User: The target, a LytR/AlgR family response regulator transcription factor from Spirosoma, possibly a single domain, is: MNAPLPPLSKLIKIPGIASPVQSETISHFEGFGNYSRLFFLGKSAPVVVSQTLKLFELQLPNFLRVSKSHLVNPQHIISLDNLKGRSNQLTLSNEVFVPVSRRRIDGIRTQLSVQGVH

The starting 77-residue minibinder is: NNFDEELYNQLMASLRELAREFVELLKELKEKFDKVKEKGGVTDEDMEEILEVMDDIQEVYDEIVETVNLIIAVLAQ

The predicted pose of the binder on its target:
């Protein structure tokens, strides 16, 4: 299979942030209500933004929507683990754990296999 | 302001895929009911499986609502 060239980064415009952001600096998004928490690599505190995960997902087609509440940069995924009770969990490079919903797990496994994660 | 046709088309495509997923989940639910009917009883495992499908249905529904709200926002501005 010919893998697409990974983009080095792309600039995205984020509500409430004046300068465009390089996508490679983003670890993941966590959705809540009409807002998202944007987590950057190397920062402990997220930035709260007034845009839902769906719009970020469309702006960032290489990011993985792994649940209704999480959009993840695949460049920072360390592993996918099957936990007790048929639940699945991602581990990110900053040791964050992210649940993967049942309806999405097969697509996520396929995508991670293509990218060589594990 | 200019109508964002690209975003509208992306949202409509997403909505169509979500609708397809919703229908597939209803078929899965029907299969669970058919299994129970055929064997003549409901077990705790059957109930757990049905509830898992209902959770998936809720997740897809929530995403449909989000997508529709975004479409409305695009149409309004």
């Amino acid at each position: 299979m010919n893998a697409p060239l990974p983009p080095l980064s792309k600039l995205i415009k984020i509500p409430g942030i004046a300068s465009p952001v390089q996508s490679e600096t983003i670890s993941h998004f966590e959705g809540f209500g009409n807002y998202s928490r944007l987590f950057f690599l190397g920062k402990s505190a997220p930035v709260v933004v007034s845009q839902t995960l769906k719009l970020f997902e469309l702006q960032l087609p290489n990011f993985l929507r792994v649940s209704k509440s999480h959009l993840v940069n695949p460049q920072h995924i360390i592993s996918l683990d099957n936990l007790k009770g048929r639940s699945n969990q991602l581990t990110l490079s900053n040791e964050v754990f992210v649940p993967v919903s049942r309806r999405r797990i097969d697509g996520i496994r396929t995508q991670l296999s293509v990218q060589g994660v594990h | 302001n200019n109508f964002d046709e690209e975003l509208y088309n992306q949202l409509m495509a997403s909505l169509r895929e979500l609708a397809r997923e919703f229908v597939e989940l209803l078929k899965e639910l029907k299969e669970k009911f058919d299994k129970v009917k055929e064997k003549g009883g409901v077990t705790d495992e059957d109930m757990e499986e049905i509830l898992e499908v209902m959770d998936d249905i809720q997740e897809v529904y929530d995403e449909i609502v989000e997508t529709v709200n975004l479409i409305i926002a695009v149409l309004a501005q």

Where do they meet?

Model: The structures are models, so every outcome is a prediction too, never a measurement. Two binder helices face a site that includes the target's helical Lys54, Leu55, Leu58 and Arg102 to Arg104, strand residues Arg65 and Arg86, and loop residues Thr52 and Lys68. Replacements are always in the binder, and each step is compared with the running best, initially the starting design.

User: What happens with phenylalanine in place of Leu7, tyrosine in place of Glu21, glutamate in place of Val53 and aspartate in place of Glu63?

Model: On the target, Leu7 touches Leu55, Glu21 pairs with Arg103, Val53 grazes Arg102, and Glu63 forms salt bridges with Lys54, Arg65, Arg103 and Arg104. The variant ranks far worse and has no reliable placement. Shorter aspartate may miss those partners, though any of the four replacements could contribute.

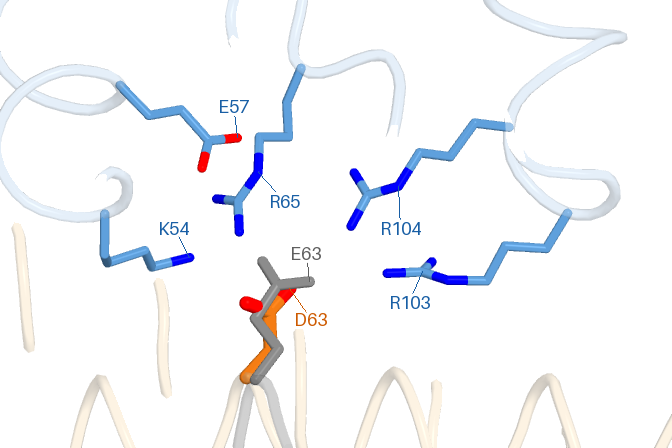
Aspartate in place of Glu63 near target Lys54, Arg65, Arg103 and Arg104, with the old side chain gray, the new orange and target residues blue. In every panel, a dashed line is a polar contact in that particular model; a bond that most other predictions lack is treated as absent in the text.

User: And lysine in place of Glu59, with serine in place of Leu70?

Model: Both sit in the second helix, Glu59 contacting the target's Lys68, Ser101 and Arg103, and Leu70 its Lys54 and Leu55. Computed binding drops sharply, leaving the complex uncertain. Lysine plausibly repels the positive neighbors.

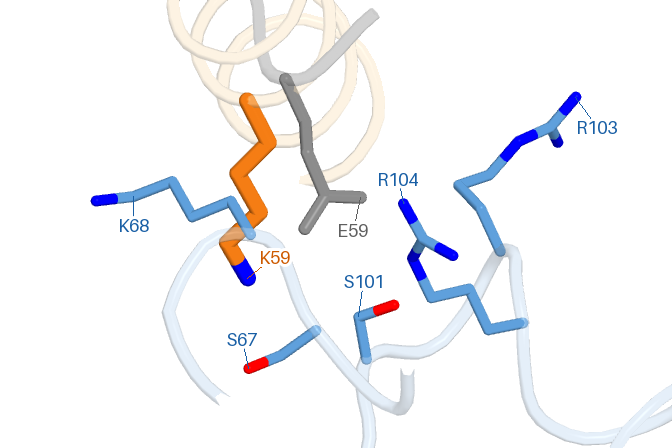
Lysine in place of Glu59, near target Lys68, Ser101 and Arg103.

User: What about aspartate in place of Glu52 and lysine in place of Asp55?

Model: Glu52 pairs with target Arg86 and touches Arg102; Asp55 has no steady partner. This ranks better and becomes the running best. Asp52 keeps only the Arg102 contact and Lys55 makes none, so the contacts don't explain the gain.

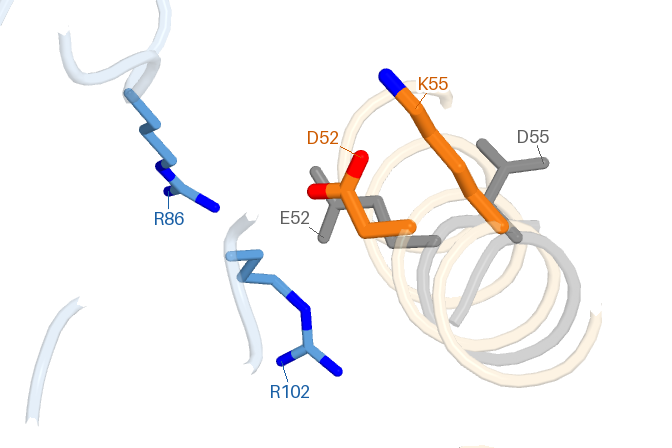
Aspartate in place of Glu52 and lysine in place of Asp55, near target Arg86 and Arg102.

User: Next, phenylalanine in place of Leu18 and tyrosine in place of Asp52?

Model: Leu18 brushes target Lys54, and Asp52 rests against Arg102. Predicted affinity is about the same, so neither is kept. Phe18 remains peripheral, while Tyr52 retains Arg102 and hydrogen-bonds to the target's Gly85 backbone. Position 52 apparently has room for a ring.

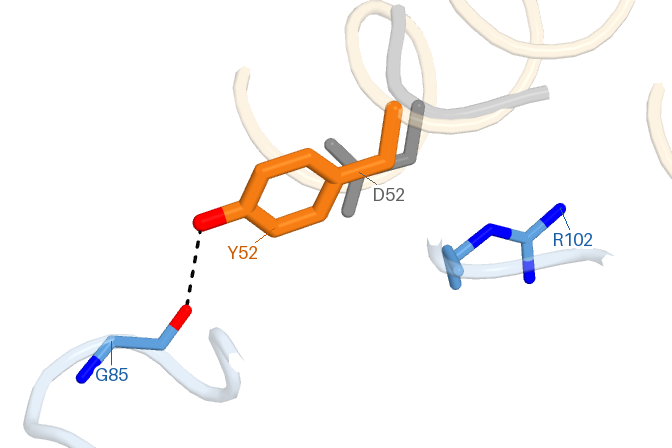
Tyrosine in place of Asp52, near target Gly85 and Arg102.

User: How about glutamine in place of Glu28 and tyrosine in place of Glu66?

Model: Glu28 pairs with target Arg102; Glu66 hydrogen-bonds to Thr52 and the Lys54 backbone. Predicted binding is much weaker, with no dependable binding arrangement. Tyrosine may fit poorly where a carboxylate accepts backbone hydrogen bonds.

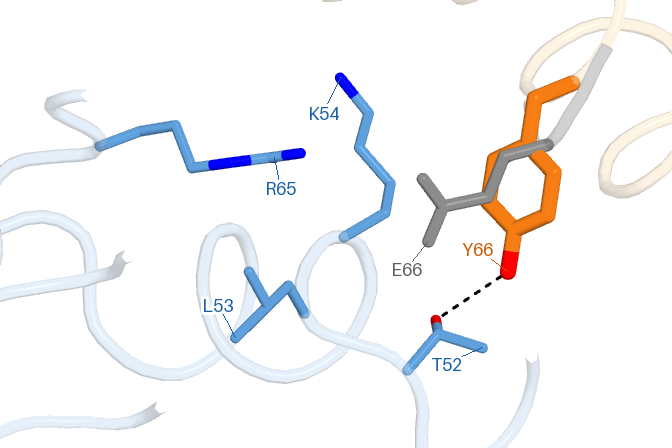
Tyrosine in place of Glu66, near target Thr52, Leu53, Lys54 and Arg65.

User: Glutamate in place of Val60, plus tryptophan in place of Glu63?

Model: Val60 lies against target Arg103, and Glu63 bridges Arg65, Arg103 and Arg104. The pair is predicted to impair binding severely, and the binder's position becomes unclear. Tryptophan cannot form those salt bridges, and glutamate may disturb valine's nonpolar contact.

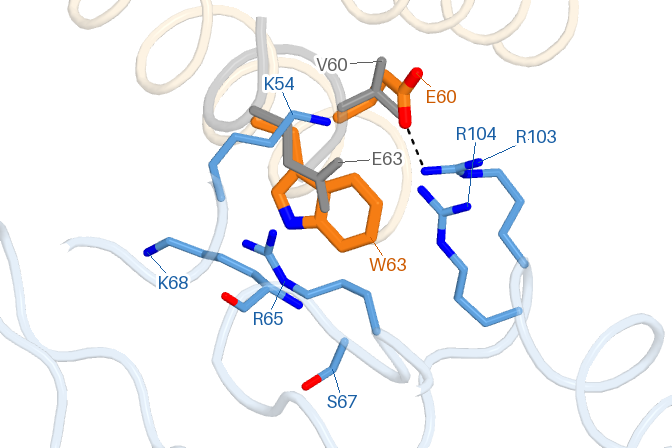
Glutamate in place of Val60 and tryptophan in place of Glu63, near target Arg65, Arg103 and Arg104.

User: What of valine in place of Leu11 and lysine in place of Asp56?

Model: Leu11 touches target Leu58; Asp56 pairs with Arg102 and touches Arg103. Computed binding holds level, and the running best stays. Val11 still reaches Leu58, and Lys56 still meets Arg103. Binder Asp52 now pairs with Arg102, perhaps offsetting the salt bridges lost from positions 28 and 56.

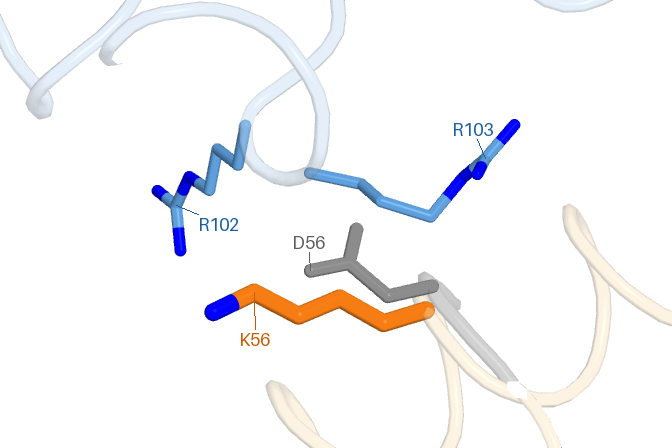
Lysine in place of Asp56, near target Arg102 and Arg103.

User: And tryptophan in place of Glu28, with aspartate in place of Val60?

Model: These contact target Arg102 and Arg103, respectively. The design ranks far worse. Trp28 finds no lasting partner and Asp60 only skims Arg103. Position 60 may need to cover the arginine's hydrocarbon stem rather than match its charge.

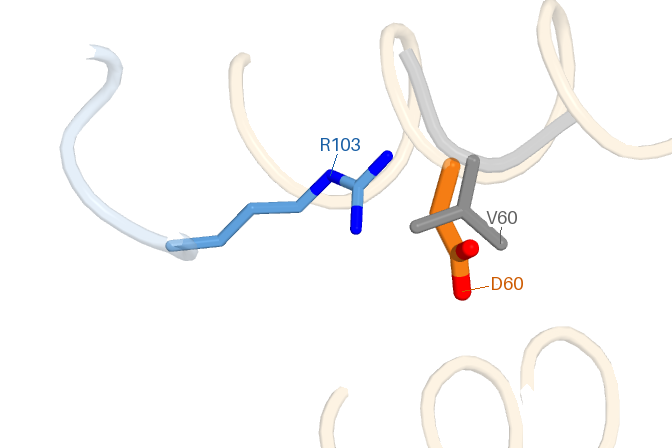
Aspartate in place of Val60, near target Arg103.

User: Serine in place of Glu31 and glutamate in place of Asp62?

Model: Glu31 makes no steady contact, while Asp62 pairs with target Lys68. Predicted affinity is essentially unchanged, and neither carries forward. Ser31 also stays clear and Glu62 preserves the salt bridge, suggesting either acid serves.

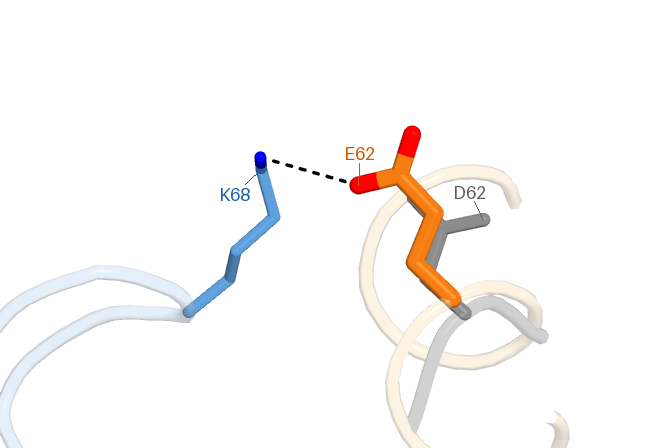
Glutamate in place of Asp62, near target Lys68.

User: What about arginine in place of Glu59 and phenylalanine in place of Leu70?

Model: Glu59 engages target Ser101 and Arg103, and Leu70 leans on Lys54 and Leu55. Computed binding goes down steeply, without a trustworthy complex. Positive charge at 59 is again suspect, though the ring might also crowd the site.

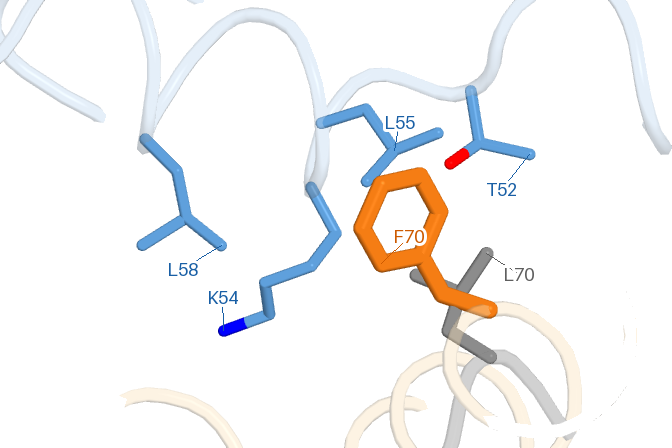
Phenylalanine in place of Leu70, overlaid on the earlier design's pose, near target Thr52, Lys54 and Leu55.

User: Methionine in place of Glu28, together with lysine in place of Glu66?

Model: Glu28 holds target Arg102, and Glu66 holds Thr52 and the Lys54 backbone. Predicted affinity is far lower, and no convincing placement emerges. Lysine cannot accept those hydrogen bonds and brings positive charge near target Arg65, a likely cost.

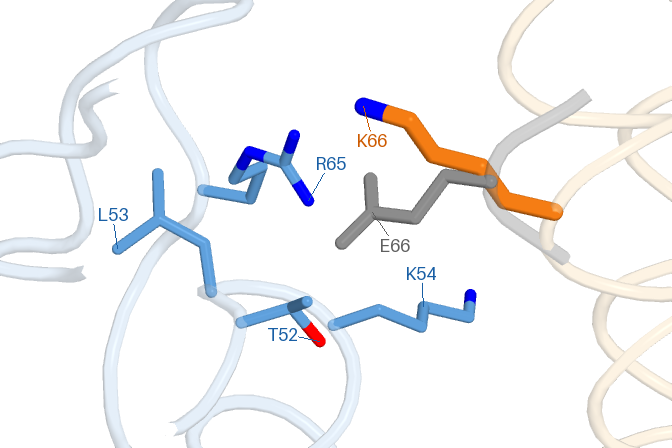
Lysine in place of Glu66, near target Thr52, Lys54 and Arg65.

User: And arginine in place of Glu45, with alanine in place of Glu66?

Model: Glu45 has no regular partner, whereas Glu66 hydrogen-bonds to target Thr52 and Lys54. This ranks worse. Ala66 loses those contacts and Arg45 approaches the like-charged target Arg86; either could hurt.

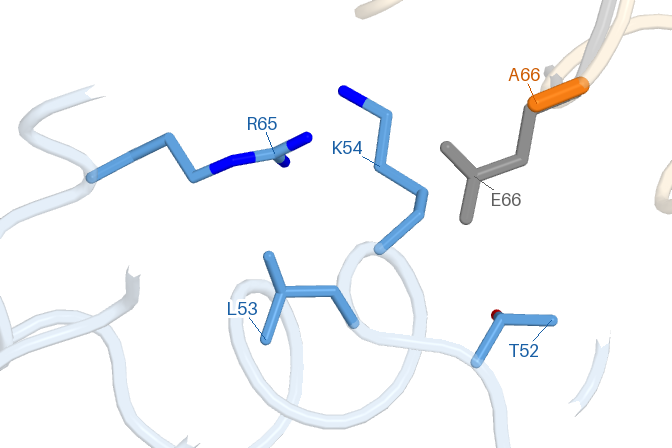
Alanine in place of Glu66, near target Thr52, Lys54 and Arg65.

User: How does asparagine in place of both Leu70 and Val74 fare?

Model: Leu70 sits against target Lys54 and Leu55; Val74 has no steady contact. Predicted binding is stronger, making this the running best. Asn70 still touches Leu55 and hydrogen-bonds to Thr52, which binder Glu66 no longer does, while Asn74 stays free. An amide may suit this partly polar edge, though its effect isn't isolated.

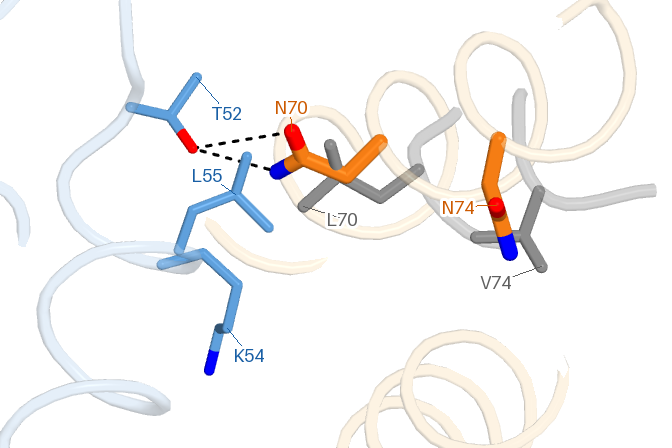
Asparagine in place of Leu70 and Val74, near target Thr52, Lys54 and Leu55.

User: Now aspartate in place of Ser14 and lysine in place of Glu59?

Model: Ser14 hydrogen-bonds to target Lys54, and Glu59 contacts Lys68, Ser101 and Arg103. The variant ranks far worse and cannot be placed reliably. That recurs whenever position 59 turns positive, which points to repulsion.

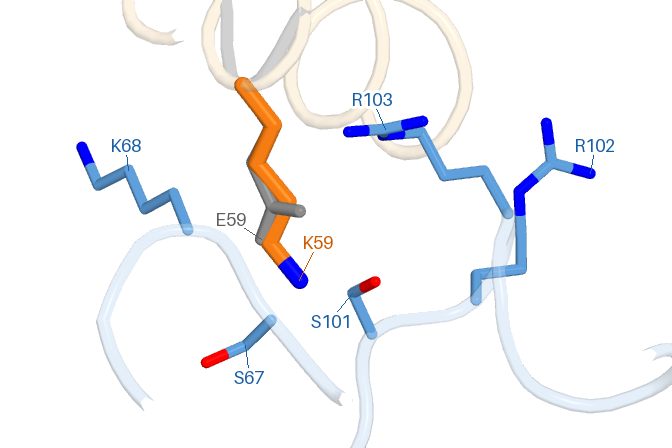
Lysine in place of Glu59, overlaid on the earlier design's pose, near target Lys68, Ser101 and Arg103.

User: Lysine in place of Leu7 and aspartate in place of Glu66?

Model: Leu7 touches target Leu55. Glu66 now hydrogen-bonds to the backbone of Leu53 and Lys54 and pairs with Arg65. Computed binding falls a long way. Lys7 only grazes Leu55, and Asp66 has no steady contact despite its charge, so glutamate's reach probably matters.

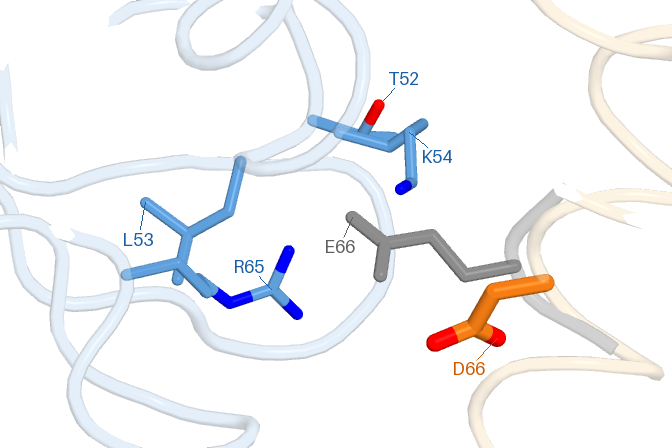
Aspartate in place of Glu66, near target Leu53, Lys54 and Arg65.

User: What about alanine in place of Ser14 and tyrosine in place of Glu66?

Model: Both original residues hydrogen-bond to target Lys54, Glu66 through the backbone. The replacements are predicted to impair binding greatly, leaving the arrangement unresolved. Alanine lacks serine's hydroxyl, and tyrosine presumably cannot reproduce glutamate's network.

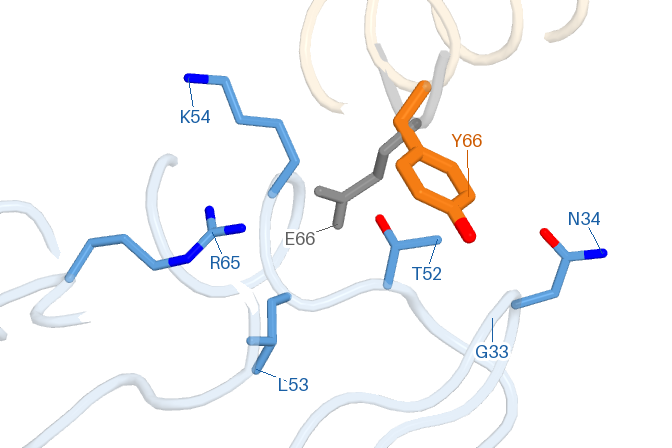
Tyrosine in place of Glu66, near target Thr52, Leu53, Lys54 and Arg65.

User: And isoleucine in place of both Leu25 and Val60, alanine in place of Val53 and methionine in place of Thr67?

Model: Leu25 and Val53 brush target Arg102, Val60 touches Arg103, and Thr67 skims Lys54. It ranks about equally, so none is kept. Ile25 loses contact, Ala53 stays marginal, Met67 settles against Lys54 and Ile60 retains Arg103, consistent with a nonpolar preference at 60.

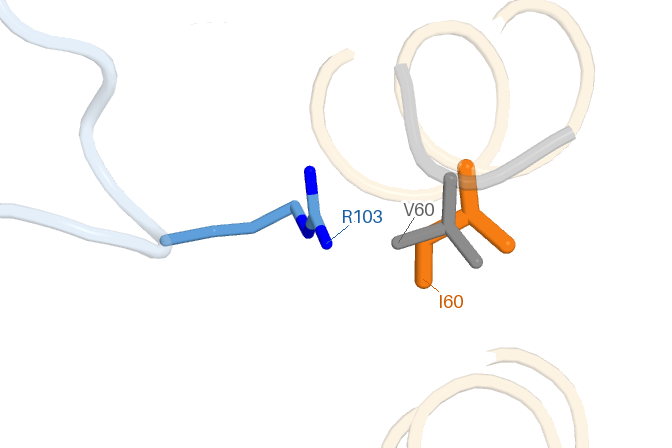
Isoleucine in place of Val60, near target Arg103.

User: Phenylalanine in place of Leu11, alanine in place of Glu48, isoleucine in place of Asp52 and aspartate in place of Glu59?

Model: Leu11 touches target Lys54 and Leu58, Glu48 and Asp52 both pair with Arg86 here, and Glu59 contacts Lys68, Ser101 and Arg103. Predicted affinity is lower. Phe11 keeps its partners, and Asp59 gives up Ser101 and Arg103 for a Lys68 salt bridge. Both Arg86 salt bridges disappear, possibly explaining the decline.

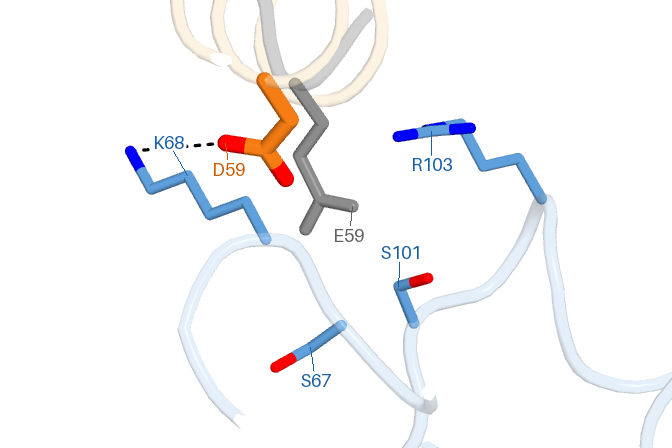
Aspartate in place of Glu59, near target Lys68, Ser101 and Arg103.

User: What about alanine in place of Val36, serine in place of Asp46, aspartate in place of Glu59 and threonine in place of Asn69?

Model: Only Glu59 has steady contacts, with target Lys68, Ser101 and Arg103. Computed binding goes up, and this becomes the running best. Asp59 again pairs with Lys68, Thr69 grazes Asn34, and Ala36 and Ser46 make no lasting contact. No replacement earns sole credit, but the previous decline probably came from Asp59's companions.

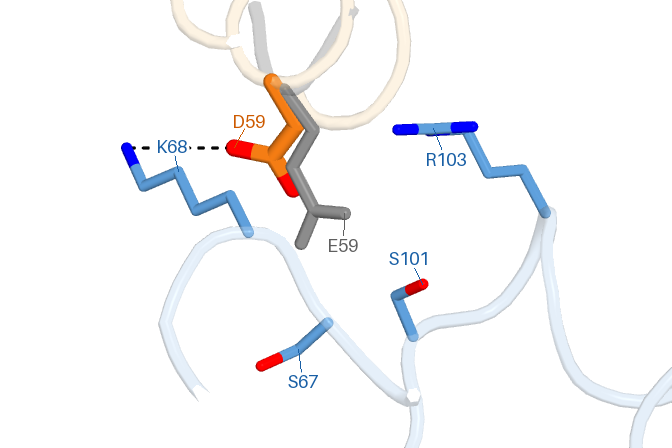
Aspartate in place of Glu59, near target Ser67, Lys68, Ser101 and Arg103.

User: Which design is best overall?

Model: That last one, which ranks far better than the start and has a confidently predicted interface: NNFDEELYNQLMASLRELAREFVELLKELKEKFDKAKEKGGVTDESMEEILDVMKDIQDVYDEIVETVTNIIANLAQ

It carries Ala36, Ser46, Asp52, Lys55, Asp59, Thr69, Asn70 and Asn74.

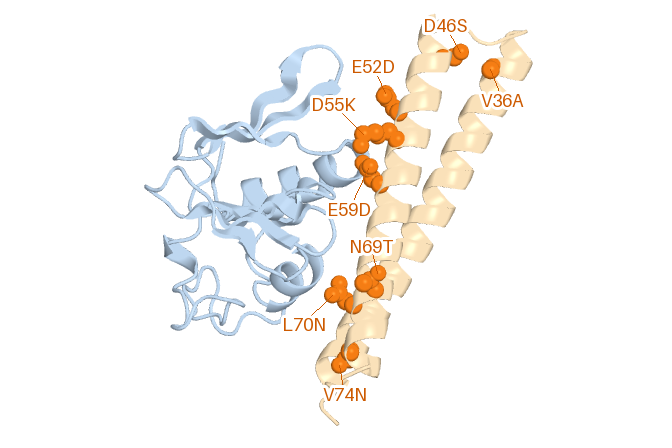
The final complex, target pale blue and binder pale orange, with side chains that differ from the start as orange spheres.

User: What does this target want from a binder?

Model: The predictions favor an acidic second helix: Glu66 reaching the target's Leu53 and Lys54 backbone and Arg65, Glu63 between Arg103 and Arg104, and acids at 59 and 62 for Lys68. They also favor valine or isoleucine at 60 against Arg103, and asparagine at 70 beside Thr52. On the first helix, Leu7 and Leu11 cover the target's leucines, Ser14 meets Lys54, and Glu21 and Glu28 pair with arginines. Positions 52 and 56 seem more flexible.

Since replacements come in groups, individual preferences are inferences. Still, the predictions argue against positive charge at 59, acids at 60, and shortening or otherwise replacing Glu63 or Glu66.